# Side-chain changes in a minibinder against a Sphingobacteriaceae DUF1877 domain-containing protein

Target sequence: MGIIQQYVRIDQDTLDRYVENSQLLQDDLFSTPHSEKNNLLDIGKSWDGLFYVITGEPLTNHKAVTPPLKWLIYGPNILDLEQDMGYGPATYLTATQTQELFDAVKVIAEQSLSDRFDANKMNEEGVYPEFWEDPEALNYLIEEFRKLKAFLQVATQENQAVISFLC

Starting binder sequence: RRRRLFSFFFLFVELDNGTYLFIFEFKTDDYDYDLFFFISPDGKIIIYVKVYDTKTGKLISSKKITIN

Backbone model:
């Protein structure tokens, strides 16, 4: 069993309801199969690797990264400290913070990810899941980056908030 | 690759509001032990301990401990 990252894009009214009652998030996630959800992104196990190639730091060194890229995996707002999404509580970005993150992500060239990718260093740094010597690992990160960028673009265009969680 | 009798993963993160998050995963051939906890800036500690059967992925045991 592995640790995966998911994102959910939602309007502000829905976010406000989840802030008041976090169980509504889990109720909504269970009411529809993931394959049918238009507002959910699953980037699998790429989360630590993406954080590394985008920011230059492994997620364990999150404190060293400045916003908005700092928010790539953990947003600045905890939804409910008591809620277990699988590997901790959900965090969220407001619609404004989502736009800030997208504006930073949209200017990142895919070649920059390739240039920063270093299988030996990523394994030495303990970047999850420590499989970076696999010849497909870089392509995997680039594919998930494209999905994340497209997801944030839609969220920004729709003036939406984004909820993030490990599960 | 060398055959492993166990593996582990550790993540420690300080979140923007001063909450600390720890994730520990210790996986053996038989059991997958997940421990995660967080410490809020006001000193509240929430600890989850979960044990899964490695072969089936089935949850065997789950405990939540809250210290205020």
């Amino acid at each position: 069993m592995g640790i995966i990252q998911q994102y959910v894009r939602i309007d502000q009214d829905t976010l406000d309801r989840y802030v008041e009652n976090s169980q509504l998030l889990q109720d909504d996630l269970f009411s529809t199969p993931h394959s049918e959800k238009n507002n959910l992104l699953d980037i699998g196990k790429s989360w630590d690797g993406l954080f590394y190639v985008i920011t230059g730091e492994p997620l364990t060194n999150h404190k060293a990264v400045t916003p908005p890229l700092k928010w790539l995996i953990y947003g600045p707002n905890i939804l409910d400290l008591e809620q277990d999404m699988g590997y901790g509580p959900a965090t969220y970005l407001t619609a404004t913070q989502t736009q800030e993150l997208f504006d930073a992500v949209k200017v990142i060239a895919e070649q920059s990810l390739s240039d920063r990718f270093d299988a030996n260093k990523m394994n030495e740094e303990g970047v999850y899941p420590e499989f970076w010597e696999d010849p497909e690992a870089l392509n995997y990160l680039i594919e998930e980056f494209r999905k994340l960028k497209a997801f944030l673009q839609v969220a920004t265009q729709e003036n939406q908030a984004v909820i993030s969680f490990l599960c | 690759r060398r055959r492993r009798l166990f593996s582990f993963f550790f993540l420690f993160v300080e979140l923007d509001n001063g909450t600390y998050l720890f994730i520990f995963e210790f996986k053996t051939d038989d059991y997958d032990y997940d421990l995660f906890f967080f410490i809020s800036p006001d000193g509240k500690i929430i600890i989850y301990v979960k044990v899964y059967d490695t072969k089936t992925g089935k949850l065997i045991s789950s405990k939540k401990i809250t210290i205020n």

All structures and outcomes described here were computed, and none has been checked by experiment.

## Step 1: Phe12→Met, Phe36→Tyr, Tyr48→Phe

With Phe12→Met, Phe36→Tyr and Tyr48→Phe, predicted affinity held about level, and the starting design remained the current lead. In the binder's third strand, Tyr36 added hydrogen bonds to target Asp84 and Gly86. In the fourth, Phe48 lacked the hydroxyl that had bonded to the backbone of target Glu82, so gain and loss may have cancelled. Met12 preserved a backbone hydrogen bond to target Thr60.

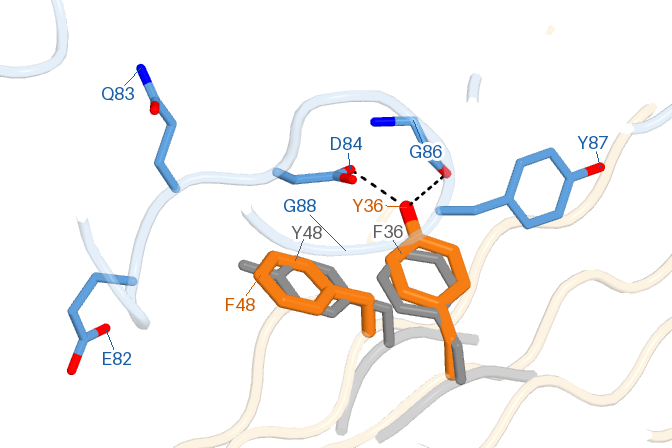
Phe36→Tyr and Tyr48→Phe near target Glu82, Asp84 and Gly86, with old side chains gray, new ones orange and target residues blue. Here and below, any dashes link polar atoms that lie close in one sampled model; some don't hold up in repeat predictions, and the text doesn't count them.

## Step 2: Val13→Thr, Glu14→Asp, Asp32→Val

Val13→Thr, Glu14→Asp and Asp32→Val weakened the modelled interaction and were dropped. Val13, in the first strand, had rested against target Leu59, His62 and Tyr74. The more polar threonine traded that packing for a hydrogen bond to the Leu59 backbone, probably a poor exchange on a largely hydrophobic surface. The shorter Asp14 lost the salt bridge to target Lys63, and Val32 made no lasting contact.

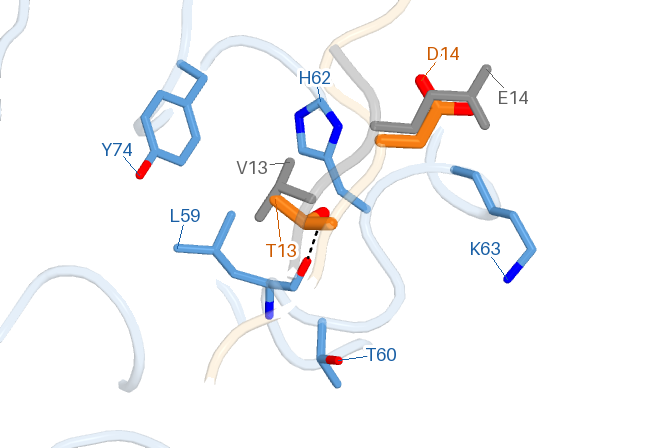
Val13→Thr and Glu14→Asp beside target Leu59, His62, Lys63 and Tyr74.

## Step 3: Leu11→Lys, Ile23→Phe, Tyr52→Phe

Computed binding went down after Leu11→Lys, Ile23→Phe and Tyr52→Phe, so none was kept. Lys11 formed a salt bridge with target Asp48 but abandoned leucine's packing against Trp47 and Leu59. Phe23, in the second strand, met target Ile3 instead of Tyr87, while Phe52 still touched target Met1. Binder Phe9 also lost target Ile3 and Trp47, suggesting that the new charge pair could not repay a disrupted hydrophobic cluster.

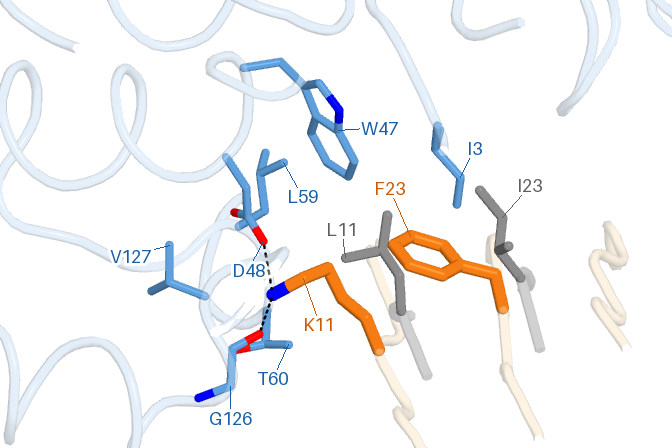
Leu11→Lys and Ile23→Phe with target Ile3, Trp47, Asp48 and Leu59.

## Step 4: Glu14→Leu, Glu25→Gln, Ile46→Glu

The combination of Glu14→Leu, Glu25→Gln and Ile46→Glu was predicted to destabilize the complex and was set aside. Leu14 could not pair with target Lys63, and Glu46 placed a negative charge beside target Glu82, where isoleucine had packed. These electrostatic costs probably outweighed Gln25's new contact with target Ile3 and hydrogen bond to Tyr87.

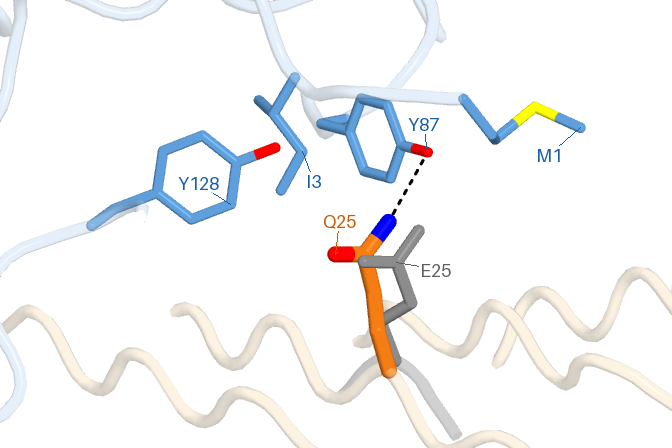
Glu25→Gln near target Met1, Ile3, Tyr87 and Tyr128.

## Step 5: Asn17→Asp, Phe36→Trp, Lys50→Arg

With Asn17→Asp, Phe36→Trp and Lys50→Arg, predicted affinity rose, and this design became the current lead. Trp36 still lay along the target loop around Tyr87, but now reached Pro89 and hydrogen-bonded to Asp84, as an indole can and a phenyl ring cannot. Arg50 retained lysine's salt bridge to target Asp84 and added a bond to the Gly86 backbone. Either could explain the gain. Loop residue Asp17, like the asparagine, only grazed target Ile78.

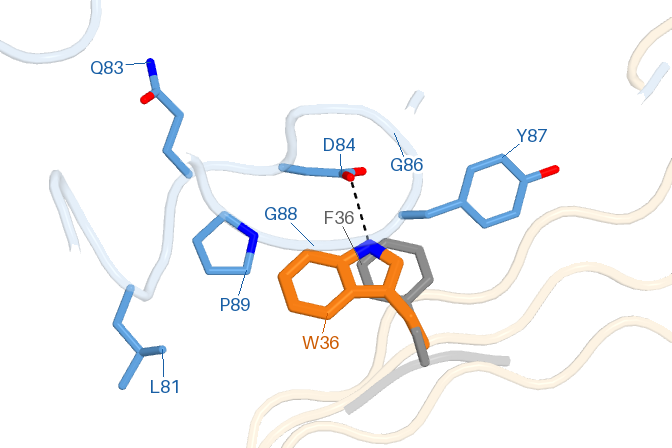
Phe36→Trp alongside target Asp84, Tyr87, Gly88 and Pro89.

## Step 6: Phe12→Glu, Glu25→Asp, Tyr48→Arg

Phe12→Glu, Glu25→Asp and Tyr48→Arg lowered predicted affinity, leaving the current lead in place. Arg48 gained a salt bridge to target Asp84 but gave up tyrosine's bond to the Glu82 backbone. Glu12 kept its backbone bond to target Thr60, and position 25 remained marginal. Elsewhere, binder Glu14 parted from target Lys63. The contacts singled out no clear cause.

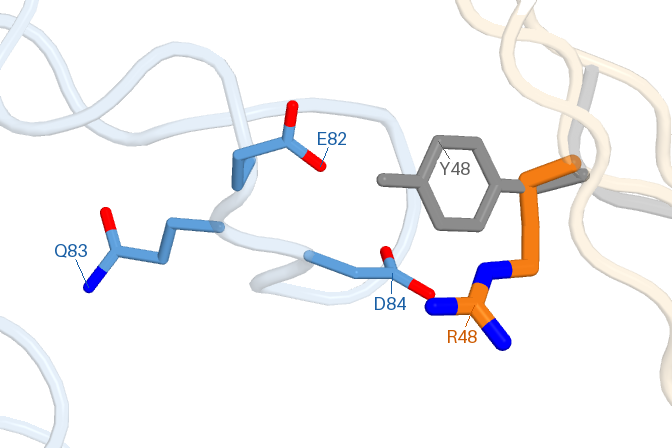
Tyr48→Arg beside target Glu82, Gln83 and Asp84.

## Step 7: Glu25→Asp, Tyr48→Gly

After Glu25→Asp and Tyr48→Gly, the modelled interaction got weaker, and both were discarded. Asp25 gained packing against target Ile3 and Tyr87 and a hydrogen bond to the latter, whereas Gly48 lost tyrosine's contacts with target Glu82 and Asp84. Glycine also favors strands poorly and may have loosened the sheet: the distant bonds from binder Glu14 to target His62 and from binder Asp16 to target Trp71 disappeared.

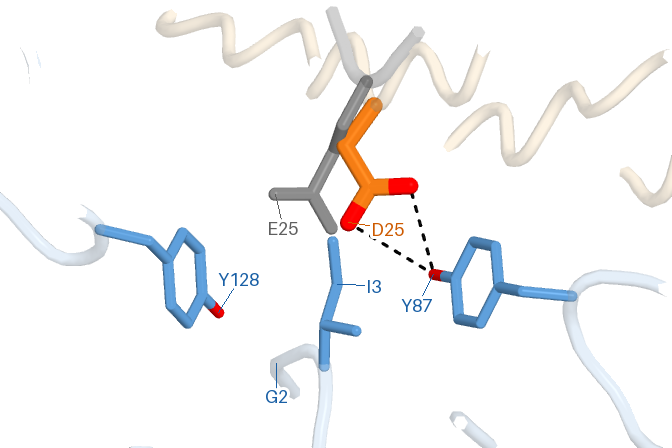
Glu25→Asp near target Gly2, Ile3, Tyr87 and Tyr128.

## Step 8: Asp32→Phe, Phe38→Leu

Asp32→Phe and Phe38→Leu were predicted to stabilize the complex, and both entered the current lead. Phe32 settled against target Met1, where the aspartate had made no lasting contact. Further along the third strand, Leu38 kept hold of target Leu81 and exchanged Glu82 for Pro89. Each change matched a nonpolar side chain to a nonpolar partner, though their contributions could not be separated.

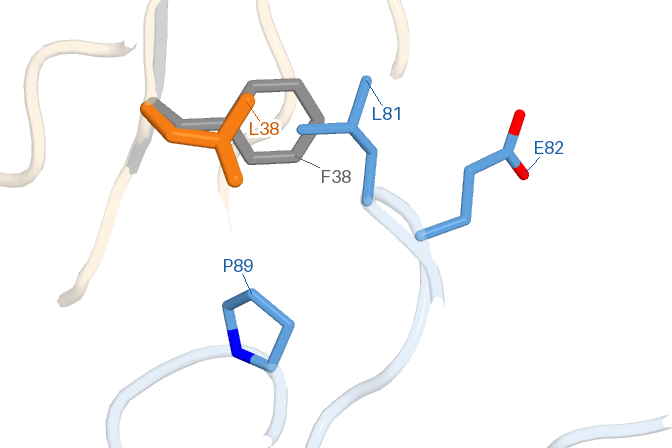
Phe38→Leu with target Leu81, Glu82 and Pro89.

## Step 9: Arg2→Asn, Tyr48→Arg

Arg2→Asn and Tyr48→Arg left computed binding essentially unchanged and were not retained. Binder position 2 stayed clear of the target. Arg48 formed a salt bridge with target Asp84 and a bond to the Gly86 backbone, but binder Arg50 lost its own bridge to Asp84. The new arginine apparently took over an existing role.

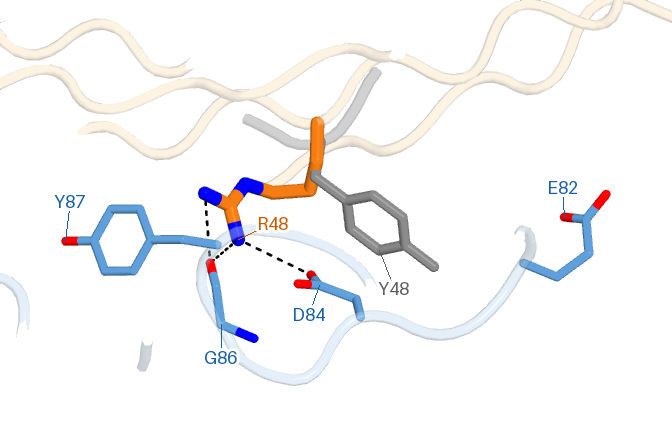
Tyr48→Arg near target Glu82, Asp84, Gly86 and Tyr87.

## Step 10: Phe12→Lys, Phe32→Asp, Trp36→Tyr

Predicted affinity scarcely moved with Phe12→Lys, Phe32→Asp and Trp36→Tyr, so the current lead stood. Tyr36 reproduced tryptophan's hydrogen bond to target Asp84 and much of its packing, suggesting that either ring could serve. Lys12 maintained the backbone bond to target Thr60. Asp32 merely brushed target Met1, which cast doubt on how much Phe32 had contributed in step 8.

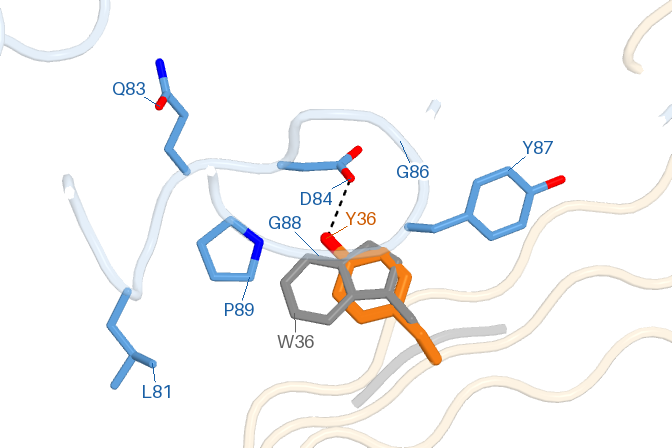
Trp36→Tyr beside target Asp84, Gly86, Tyr87 and Gly88.

## Step 11: Glu14→Asp, Trp36→His, Leu38→Tyr

With Glu14→Asp, Trp36→His and Leu38→Tyr, predicted affinity fell, and the set was rejected. Asp14 still paired with target Lys63 but no longer packed against it. The smaller His36 kept the bond to target Asp84 yet lost Pro89, while Tyr38 added a bond to the backbone of target Leu81. Binder Val13 lost target Leu59, and binder Arg50 its bridge to Asp84, so the cost may have been spread across the interface.

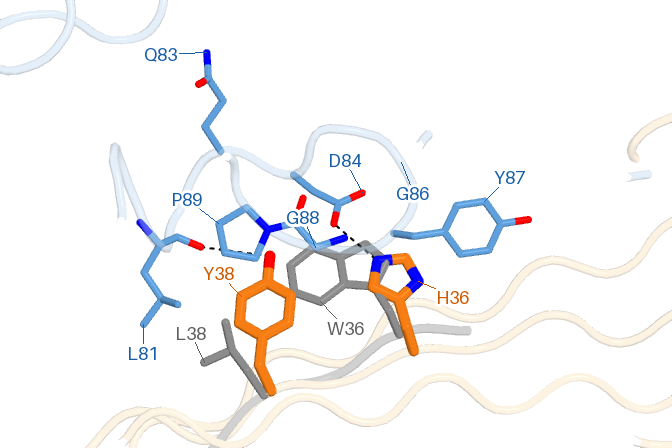
Trp36→His and Leu38→Tyr with target Leu81, Asp84, Gly88 and Pro89.

## Step 12: Glu14→Asp, Glu25→Lys, Leu38→Met

Glu14→Asp, Glu25→Lys and Leu38→Met decreased predicted affinity and went no further. Met38 matched leucine's contacts, and Lys25 added packing against target Tyr87 and a bond to the Met1 backbone. Asp14, however, lost the salt bridge to target Lys63, and neighboring Val13 again slipped off target Leu59. Shortening residue 14 was a plausible cause, although that change was never made alone.

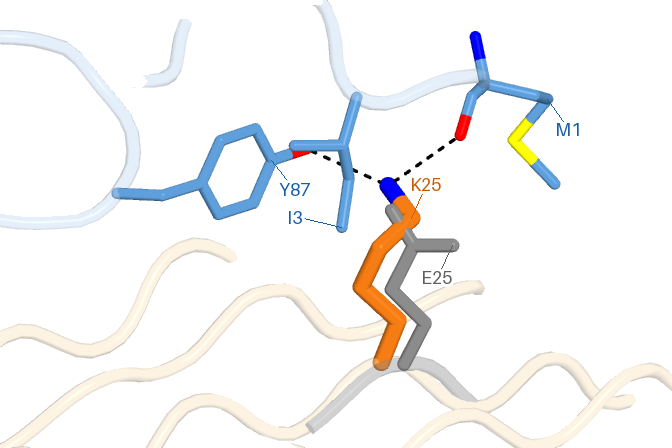
Glu25→Lys near target Met1, Ile3 and Tyr87.

## Step 13: Glu25→Asp, Tyr48→Val, Lys64→Arg

After Glu25→Asp, Tyr48→Val and Lys64→Arg, computed binding went up, giving a new current lead. In the fifth strand, Arg64 kept the salt bridge to target Glu82 and also bonded to its backbone, perhaps replacing the bond lost with Tyr48. Val48 only skimmed target Asp84, but valine, unlike glycine, suits a strand well. Asp25 stayed against target Ile3 and lost the bond to Tyr87. The contacts explained the gain only partly.

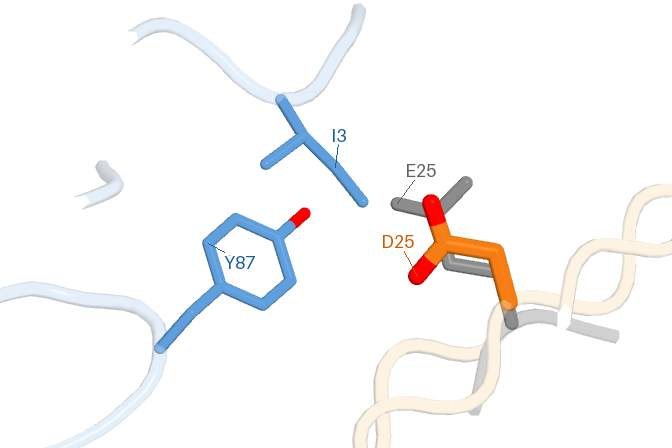
Glu25→Asp beside target Ile3 and Tyr87.

## Step 14: Asp16→Glu, Leu21→Pro, Arg64→Met

Asp16→Glu, Leu21→Pro and Arg64→Met made the modelled interaction much weaker, and all were abandoned. Glu16, in a binder loop, still bonded to target Trp71 but lost the Lys70 salt bridge and contact with Pro76. Uncharged Met64 surrendered arginine's hold on target Glu82. Pro21 still touched target Tyr74, but proline lacks a backbone NH and may have strained the second strand. Binder Glu14 also lost target Lys63.

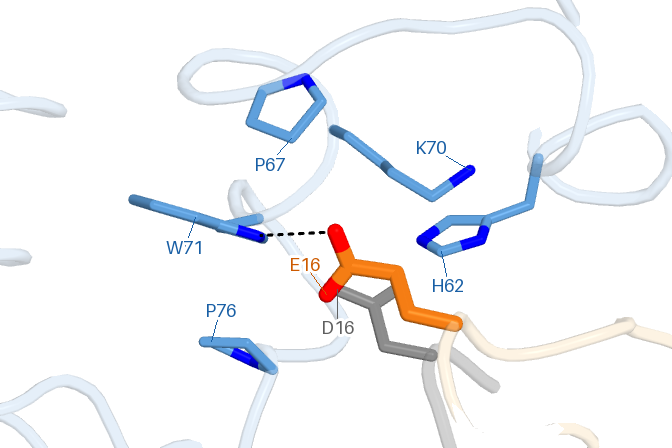
Asp16→Glu with target Lys70, Trp71 and Pro76.

## Step 15: Arg1→Ser, Ile46→Val, Thr66→Ile

Arg1→Ser, Ile46→Val and Thr66→Ile made little difference to predicted affinity and were not adopted. Binder position 1 remained out of contact. Val46 lay against target Glu82 as isoleucine had, and Ile66 newly joined it, possibly offsetting the lost salt bridge between binder Arg64 and that glutamate.

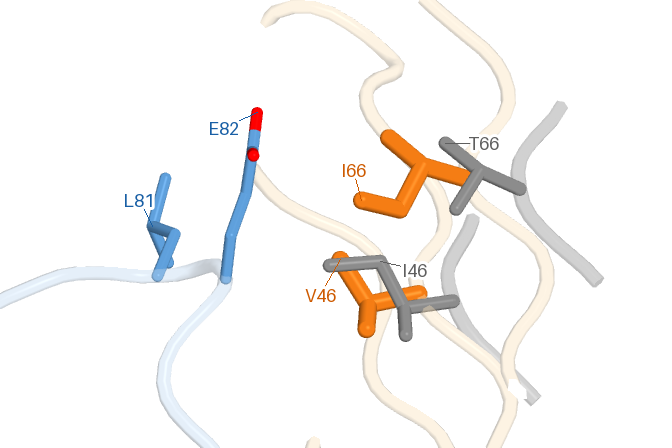
Ile46→Val and Thr66→Ile near target Leu81 and Glu82.

## Step 16: Arg2→Asn, Lys44→Leu

With Arg2→Asn and Lys44→Leu, computed binding stayed about the same, and the current lead was retained. Asn2 made no lasting contact. In the fourth strand, Leu44 traded a salt bridge to target Glu82 for packing against Leu81, and binder Arg64 lost its bridge too. Hydrophobic contact may have compensated for the charge pairs.

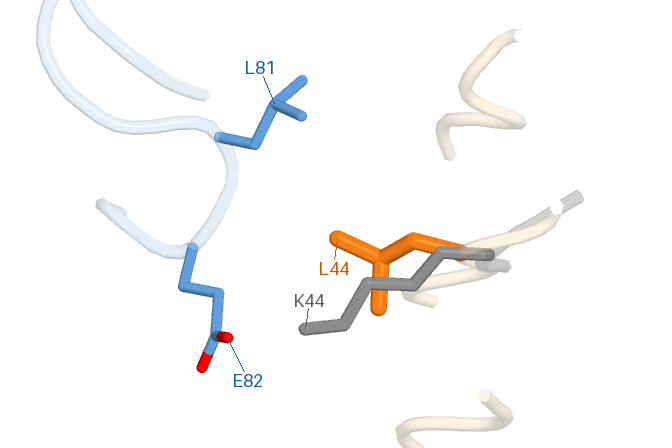
Lys44→Leu beside target Leu81 and Glu82.

## The resulting design

The best design came from step 13 and carried Asn17→Asp, Glu25→Asp, Asp32→Phe, Phe36→Trp, Phe38→Leu, Tyr48→Val, Lys50→Arg and Lys64→Arg. Its interface was modelled with confidence, and its predicted affinity was far higher than the starting design's.

Final binder sequence: RRRRLFSFFFLFVELDDGTYLFIFDFKTDDYFYDLWFLISPDGKIIIVVRVYDTKTGKLISSKRITIN

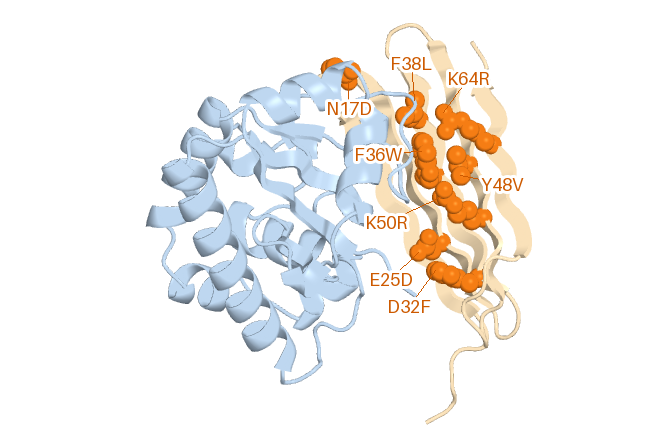
The final complex, with the target pale blue, the binder pale orange and side chains that differ from the start as orange spheres.

## What this target wants from a binder

The predictions favor hydrophobic side chains at binder positions 9, 11, 13, 15 and 21, covering target Ile3, Trp47, Leu59, Tyr74 and Ile78. Beside these, binder Glu14 and Asp16 complement target Lys63 and Lys70. Position 12 bonds through its backbone and appears tolerant.

Along the target loop from Leu81 to Pro89, the models favor a large hydrogen-bonding aromatic at binder position 36, leucine at 38, and arginines at 50 and 64 facing target Asp84 and Glu82. Binder Ile23 and Asp34 hold target Tyr87, and a small branched residue suffices at 48.

The features to avoid, inferred from grouped changes, are polar replacements at binder positions 11 and 13, loss of glutamate at 14, an acid at 46, and glycine or proline in the strands at 48 and 21. New polar contacts did not reliably raise predicted affinity when they displaced existing ones.